Engineer: The target is a DUF982 domain-containing protein from an unclassified Mesorhizobium: MAGDLDTKRWKSYVRVELGGRDNRINIPSTRAAAECLLRSWPTEWGPRHKQAREACIAVLKGEQPPEFARQAFVEAAREAGILVVGVFPG

The starting binder is a nanobody: QWQLVESGGGLVQAGGSLRLSCTASGFTGEILMMGWYRQTAGNEREWVAFIIIVGTTFYADSVKGRFTISRDNAKNTVYLQMNSLKPEDTAVYYCAADVPGEVPLSWGQGTPVTVSS

Folding the sequences together gives this model.
Amino acid sequence: MAGDLDTKRWKSYVRVELGGRDNRINIPSTRAAAECLLRSWPTEWGPRHKQAREACIAVLKGEQPPEFARQAFVEAAREAGILVVGVFPG
Amino acid sequence: QWQLVESGGGLVQAGGSLRLSCTASGFTGEILMMGWYRQTAGNEREWVAFIIIVGTTFYADSVKGRFTISRDNAKNTVYLQMNSLKPEDTAVYYCAADVPGEVPLSWGQGTPVTVSS
Repeated sequence: MAGDLDTKRWKSYVRVELGGRDNRINIPSTRAAAECLLRSWPTEWGPRHKQAREACIAVLKGEQPPEFARQAFVEAAREAGILVVGVFPG
Repeated sequence: QWQLVESGGGLVQAGGSLRLSCTASGFTGEILMMGWYRQTAGNEREWVAFIIIVGTTFYADSVKGRFTISRDNAKNTVYLQMNSLKPEDTAVYYCAADVPGEVPLSWGQGTPVTVSS
């Protein structure tokens, strides 16, 4: 059950800019978001980062739909100033 | 007043194995995510592996296939089985946990691992 949600792709990617203008990454899923939050985050972790980690886990536990994690990840990326807006389907 | 206590580090020859463990105590609520970072001299801490409470695992590319993370939820203990060790795995390994009520990850004291060739 939880494994099915690990790799389920979001309806639309979230694009983030990690470490400069030529370092943009597409985040397609809750699993990828969790990895990005833990591995690659370019700023100090704020309250939205904590909320995104919790949201990803709630989705992976099967307690929330994948969009719950996507929205929380968008807010963490906005808090960090790395969110790339306005170019993706969805 | 929670604590994270690591053990299992040491000196090992390339190709060898070590098993690290980390036990969390003194917390209230669920620890949803536990894992390991490592740090080499002069560098920032590097993510190694994480495991969440339902068993889902995440690995850095550099350790996939060689390291295995597991947890015992009843003991609030996370393990890192490190096989096929290379000299570049030499680092201080830190247990990390996403403790309820904390914004940053919470860290153990670190356990040194030295892999000689």

Where does it sit?

Analyst: Against a mostly helical surface, where the target's Leu38, Ile57, Leu60 and loop residue Trp45 lie among its charged Arg31, Glu35, Arg39, Lys50, Arg53, Glu54 and Lys61. All structures and outcomes here are predictions, with no measured affinities behind them. Numbering runs sequentially along each chain and follows no antibody scheme.

Engineer: The first round is F58E, in CDR2. What happens?

Analyst: It is computed to be strongly unfavorable. The binder's Phe58 rests against the target's Arg31, Ala34 and Glu35, whereas with glutamate no reliable binding arrangement emerges. Losing nonpolar surface and bringing a negative charge near that Glu35 are both plausible causes.

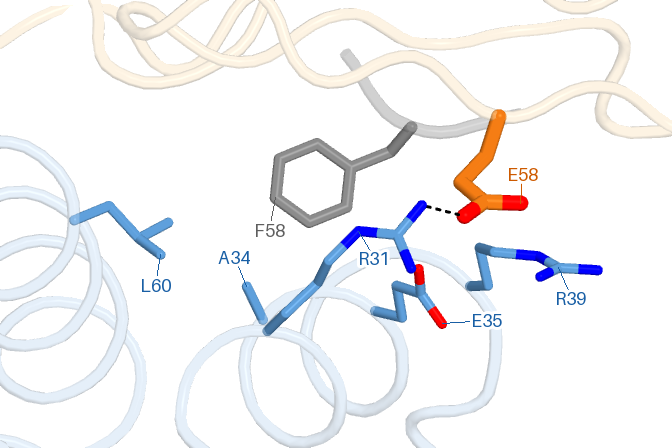
F58E near target Arg31, Ala34, Glu35, Arg39 and Leu60, with the old side chain gray, the new one orange and target residues blue. Only one of the repeated predictions is pictured each time, with dashes for its possible hydrogen bonds; the text counts only contacts that most of the models share.

Engineer: What about F58Y at the same position?

Analyst: The modelled interaction again gets much weaker. Tyrosine adds only a hydroxyl, yet the binder can no longer be placed with confidence. Perhaps the space beside target Ala34 cannot accommodate a longer ring with a polar tip.

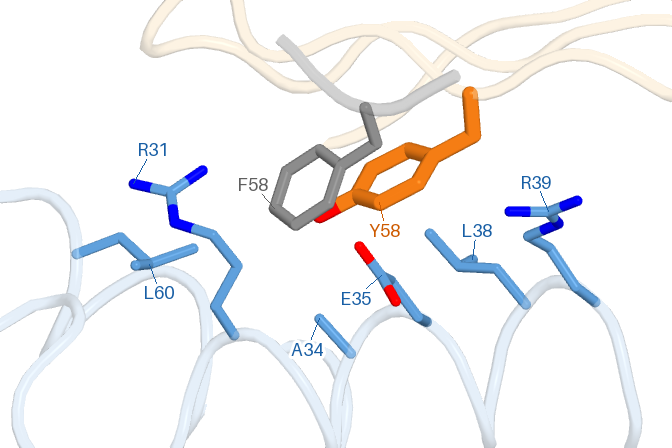
F58Y with target Arg31, Ala34, Glu35 and Leu38.

Engineer: And T56S, also in CDR2?

Analyst: Predicted binding is about the same, so threonine stays. The binder's Thr56 only grazes the target's Asp6 and Arg31, and serine makes no consistent contact. Binder Val103 gains contact with target Trp45, without an evident net benefit.

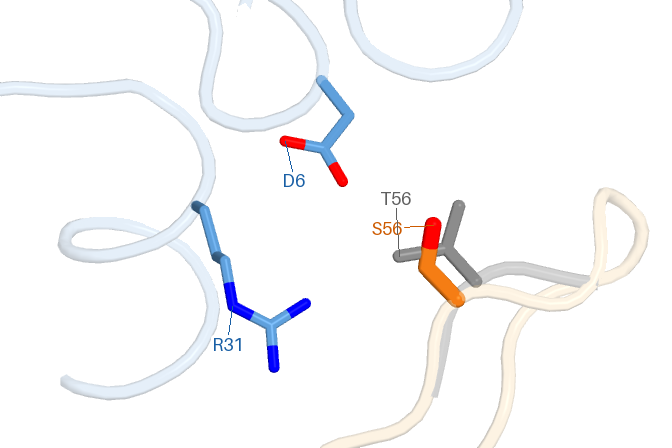
T56S beside target Asp6 and Arg31.

Engineer: How does L105D fare in CDR3?

Analyst: It is predicted to diminish binding sharply. The binder's Leu105 lies against target Trp45, and aspartate leaves the complex without a dependable pose. A short, charged group is probably a poor substitute for leucine against that broad aromatic surface.

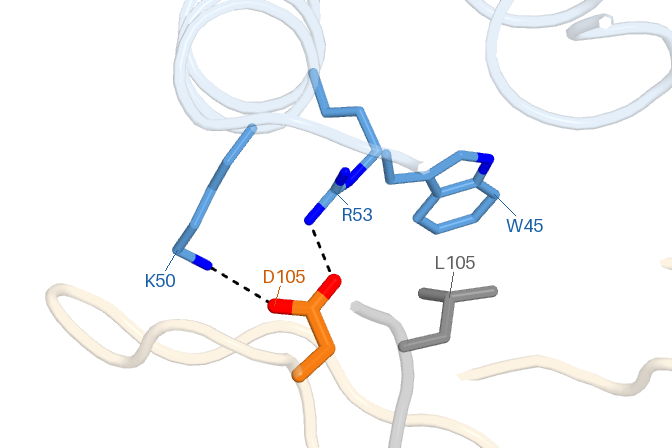
L105D with target Trp45, Lys50 and Arg53.

Engineer: What does F50E do in CDR2?

Analyst: The modelled interaction gets weaker. Both side chains touch target Leu38, but glutamate presumably pays a price for shedding water beside a hydrocarbon. Elsewhere, binder Leu32 gains target Glu54 as a neighbor, while binder Phe58 loses target Ala34.

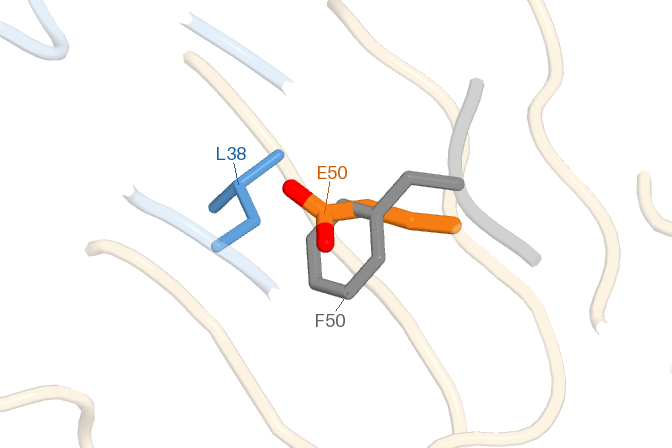
F50E next to target Leu38.

Engineer: And the CDR2 replacement I53D?

Analyst: That is computed to be favorable, and it becomes the best design so far. The binder's Ile53 merely leans on target Lys61, while aspartate forms a salt bridge with it, a likely source of the gain. Target Leu60 also trades binder Ile52 for Phe58, and binder Val103 picks up target Trp45.

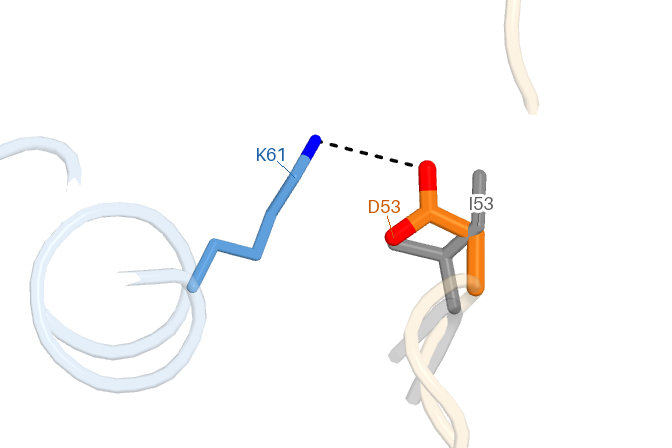
I53D beside target Lys61.

Engineer: With I53D carried forward, what does T56I do?

Analyst: It is computed to be neutral and is not kept. The binder's Thr56 skims target Arg31 and Leu60, and isoleucine settles against that leucine. An added hydrophobic contact does not necessarily improve the interface as a whole.

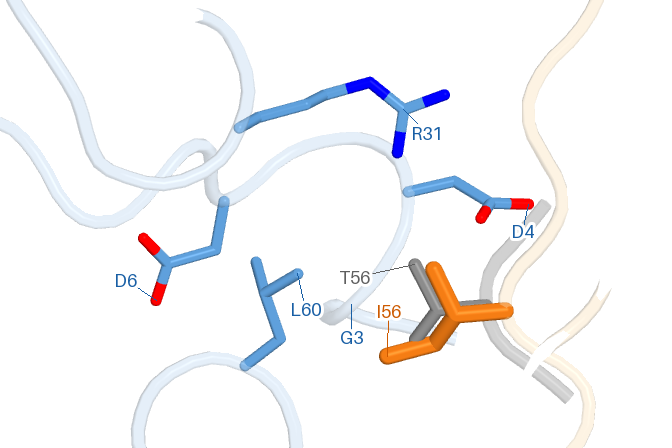
T56I with target Gly3, Asp4, Asp6, Arg31 and Leu60.

Engineer: Back in CDR3, what about L105W?

Analyst: This round is computed to be highly unfavorable. Tryptophan retains leucine's contact with target Trp45 and also reaches the target's Leu38 and Arg53, so the contacts alone don't explain it. Taken with the aspartate result, it suggests that the position needs both nonpolar character and moderate size.

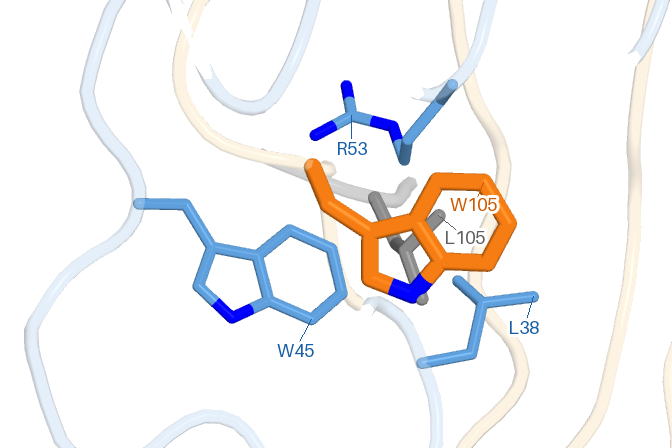
L105W among target Leu38, Trp45 and Arg53.

Engineer: How does V99T, in the same loop, compare?

Analyst: The modelled interaction holds steady, and valine stays. Either residue hydrogen-bonds to target Lys50 through its own backbone, which may be why exchanging a side-chain methyl for a hydroxyl matters little.

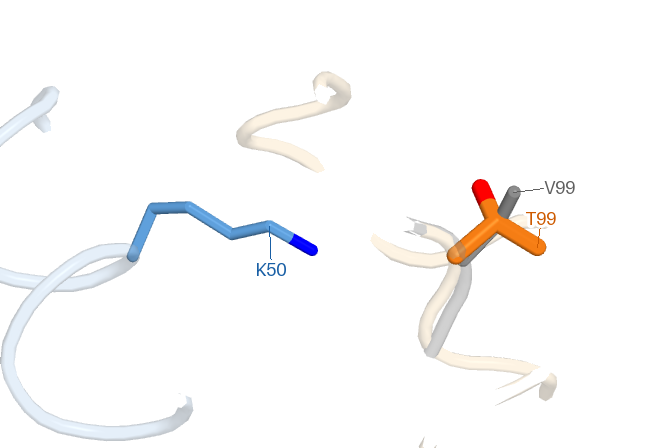
V99T beside target Lys50.

Engineer: And D98W, next door?

Analyst: It is predicted to diminish binding greatly. The binder's Asp98 makes salt bridges with the target's Lys50 and Arg53. Tryptophan has no charge to offer them, and no trustworthy pose results. The lost pairing is a likely cause, though the added bulk could contribute.

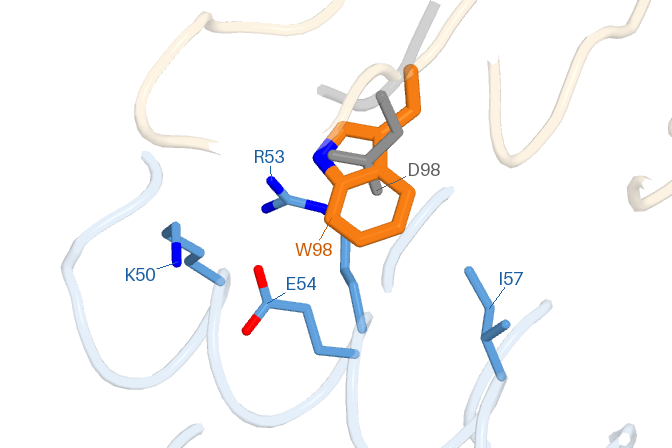
D98W with target Lys50, Arg53, Glu54 and Ile57.

Engineer: Returning to CDR2, what comes of F58L?

Analyst: The modelled interaction gets stronger, making I53D+F58L the best design so far. Phenylalanine touches the target's Arg31, Ala34, Glu35 and Leu60, and leucine keeps only Arg31. However, binder Trp47 now meets target Leu38, and binder Ile52 regains target Leu60, so the smaller side chain may let its neighbors settle. The gain comes even though binder Asp53 loses its salt bridge to target Lys61.

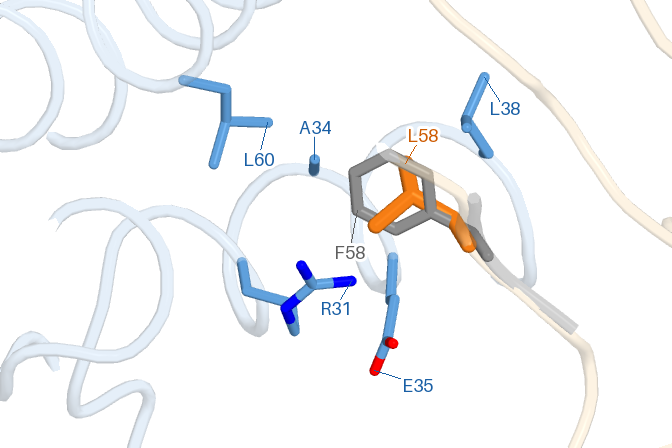
F58L with target Arg31, Ala34, Glu35, Leu38 and Leu60.

Engineer: On that background, what about M33W in CDR1?

Analyst: That replacement is computed to be very unfavorable. The binder's Met33 fits against the target's Leu38, Arg53 and Ile57. Tryptophan loses the arginine contact, and binder Trp47 comes away from target Leu38. A rigid double ring probably cannot follow this surface as flexible methionine does.

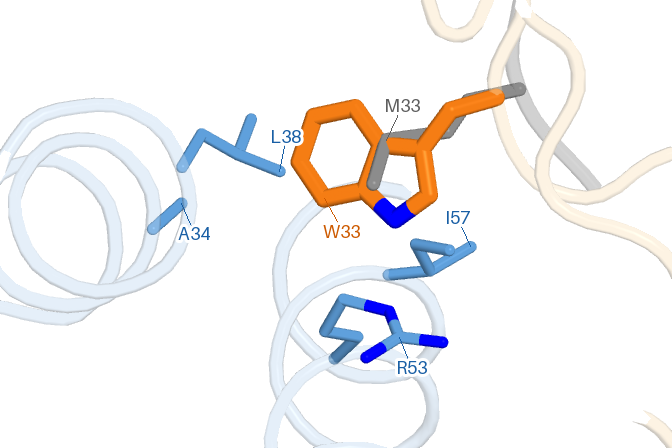
M33W among target Ala34, Leu38, Arg53 and Ile57.

Engineer: What is the outcome for L58R?

Analyst: A much weaker modelled interaction. Like leucine, arginine touches target Arg31, and it adds a salt bridge to target Glu35. But it also sets a positive charge close to that Arg31, and binder Trp47 loses target Leu38. Repulsion and poorer fit may outweigh the new pairing.

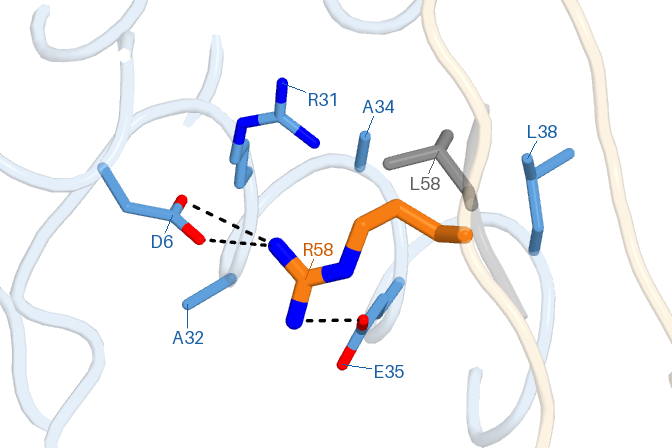
L58R near target Arg31, Ala34, Glu35 and Leu38.

Engineer: And E102D in CDR3?

Analyst: Predicted binding hardly moves, so glutamate remains. The backbone of binder Glu102 hydrogen-bonds to the target's Lys50 and Arg53, and aspartate keeps only the bond to the lysine. Side-chain length seems secondary where the main chain makes the contact.

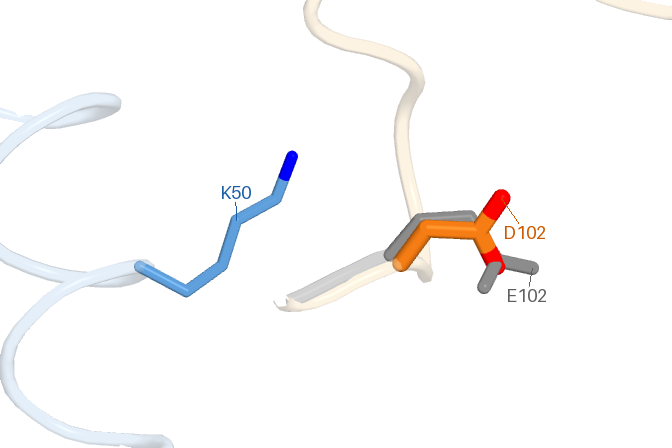
E102D beside target Lys50.

Engineer: How does L58V do in CDR2?

Analyst: It is predicted to diminish binding severely. Valine keeps the contact with target Arg31 and adds target Glu35, and binder Asp53 recovers its bridge to target Lys61. Meanwhile, binder Met33 loses target Ile57. Given all the variants here, being nonpolar appears insufficient: leucine's length and branching probably matter too.

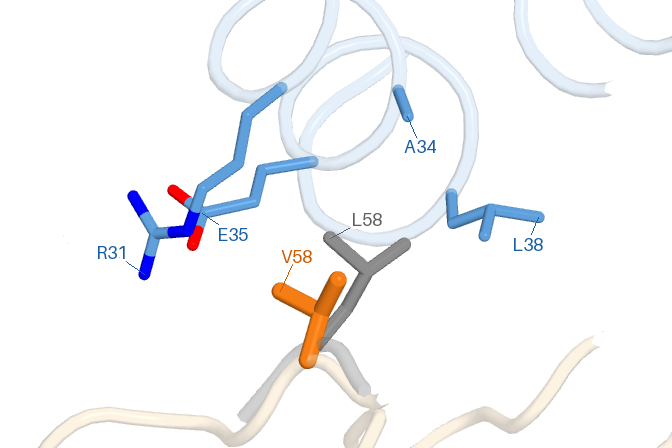
L58V with target Arg31, Ala34, Glu35 and Leu38.

Engineer: What does P100K do in CDR3?

Analyst: It is predicted to boost binding, so the best design so far is I53D+F58L+P100K. Proline and lysine both just brush the target's Lys50 and Glu54, while binder Val103 gains contact with that Lys50. The direct contacts don't explain the improvement, though removing proline's backbone constraint might let the loop adjust.

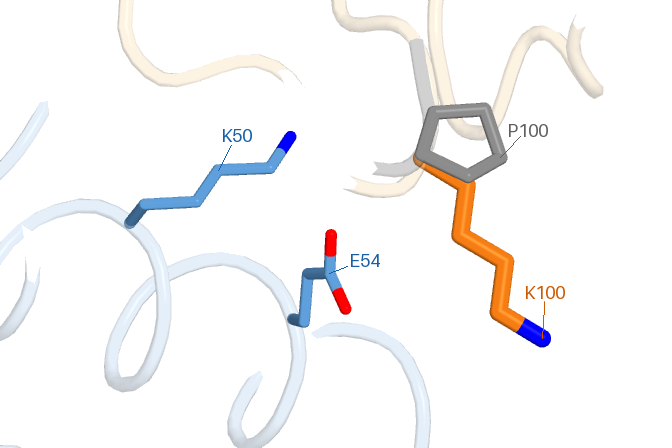
P100K near target Lys50 and Glu54.

Engineer: From there, what about V54I in CDR2?

Analyst: It is computed to make little difference and is not carried forward. In this design, binder Val54 has no lasting contact with the target. Isoleucine reaches target Lys61, and the salt bridge from binder Asp53 to that lysine returns. These contacts apparently add little on this background.

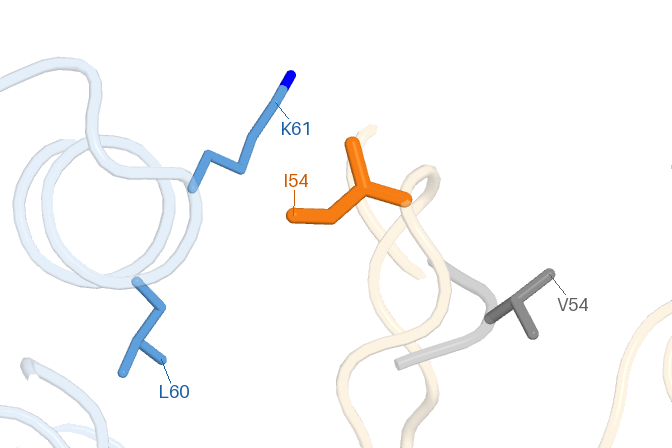
V54I near target Leu60 and Lys61, with the old binder laid onto the new pose.

Engineer: And T57E, in the same loop?

Analyst: The modelled interaction is essentially unchanged, and threonine stays. Both residues use their backbone to hydrogen-bond with target Arg31. The glutamate forms no salt bridge, so its charge seems to go unused.

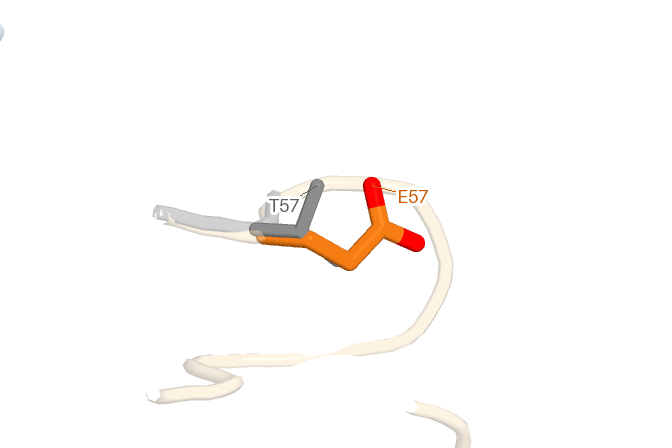
T57E, with no target residue close enough to be drawn.

Engineer: How does E102D fare now that the binder has Lys100?

Analyst: Once more it is computed to be neutral, and it is left out. The backbone hydrogen bond to target Lys50 survives the shortening. Binder Val103 loses its contact with that lysine at no clear cost, which cautions against crediting that contact alone for the effect of P100K.

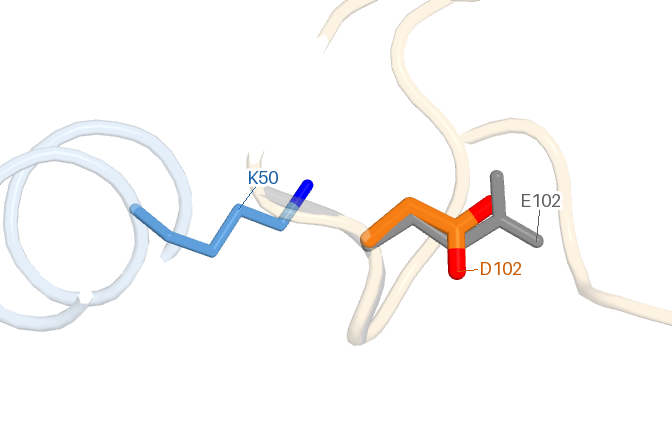
E102D next to target Lys50.

Engineer: Which design is best overall?

Analyst: The one carrying I53D+F58L+P100K: QWQLVESGGGLVQAGGSLRLSCTASGFTGEILMMGWYRQTAGNEREWVAFIIDVGTTLYADSVKGRFTISRDNAKNTVYLQMNSLKPEDTAVYYCAADVKGEVPLSWGQGTPVTVSS

Its predicted binding is far better than that of the starting design, and its interface is modelled with confidence.

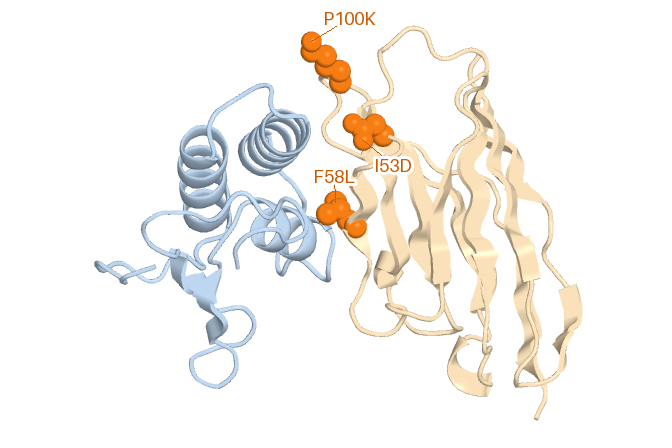
The whole final complex, with the target pale blue, the binder pale orange and side chains that differ from the start as orange spheres.

Engineer: So what does this target want from a binder?

Analyst: The predictions favor a closely fitted nonpolar center. The binder's Leu32, Met33, Trp47, Phe50 and Ile52 together cover the target's Leu38, Ile57 and Leu60, while binder Val103 and Leu105 meet target Trp45. Among the side chains compared, the binder does best with flexible methionine at 33, phenylalanine at 50, and leucine at both 58 and 105.

Beside that center, they favor an acidic binder residue at 98, paired with the target's Lys50 and Arg53. Binder Asp53 and Lys100 are also preferred, although neither holds a steady contact in the final model. Binder positions 57, 99 and 102 hydrogen-bond through the backbone and tolerate the replacements tried, as do the peripheral positions 54 and 56.

The predictions argue against acidic side chains at binder positions 50, 58 and 105, tryptophan at 33, 98 and 105, and tyrosine, arginine or valine at 58. On this surface, they favor a side chain of suitable shape and charge over one that simply touches more of the target.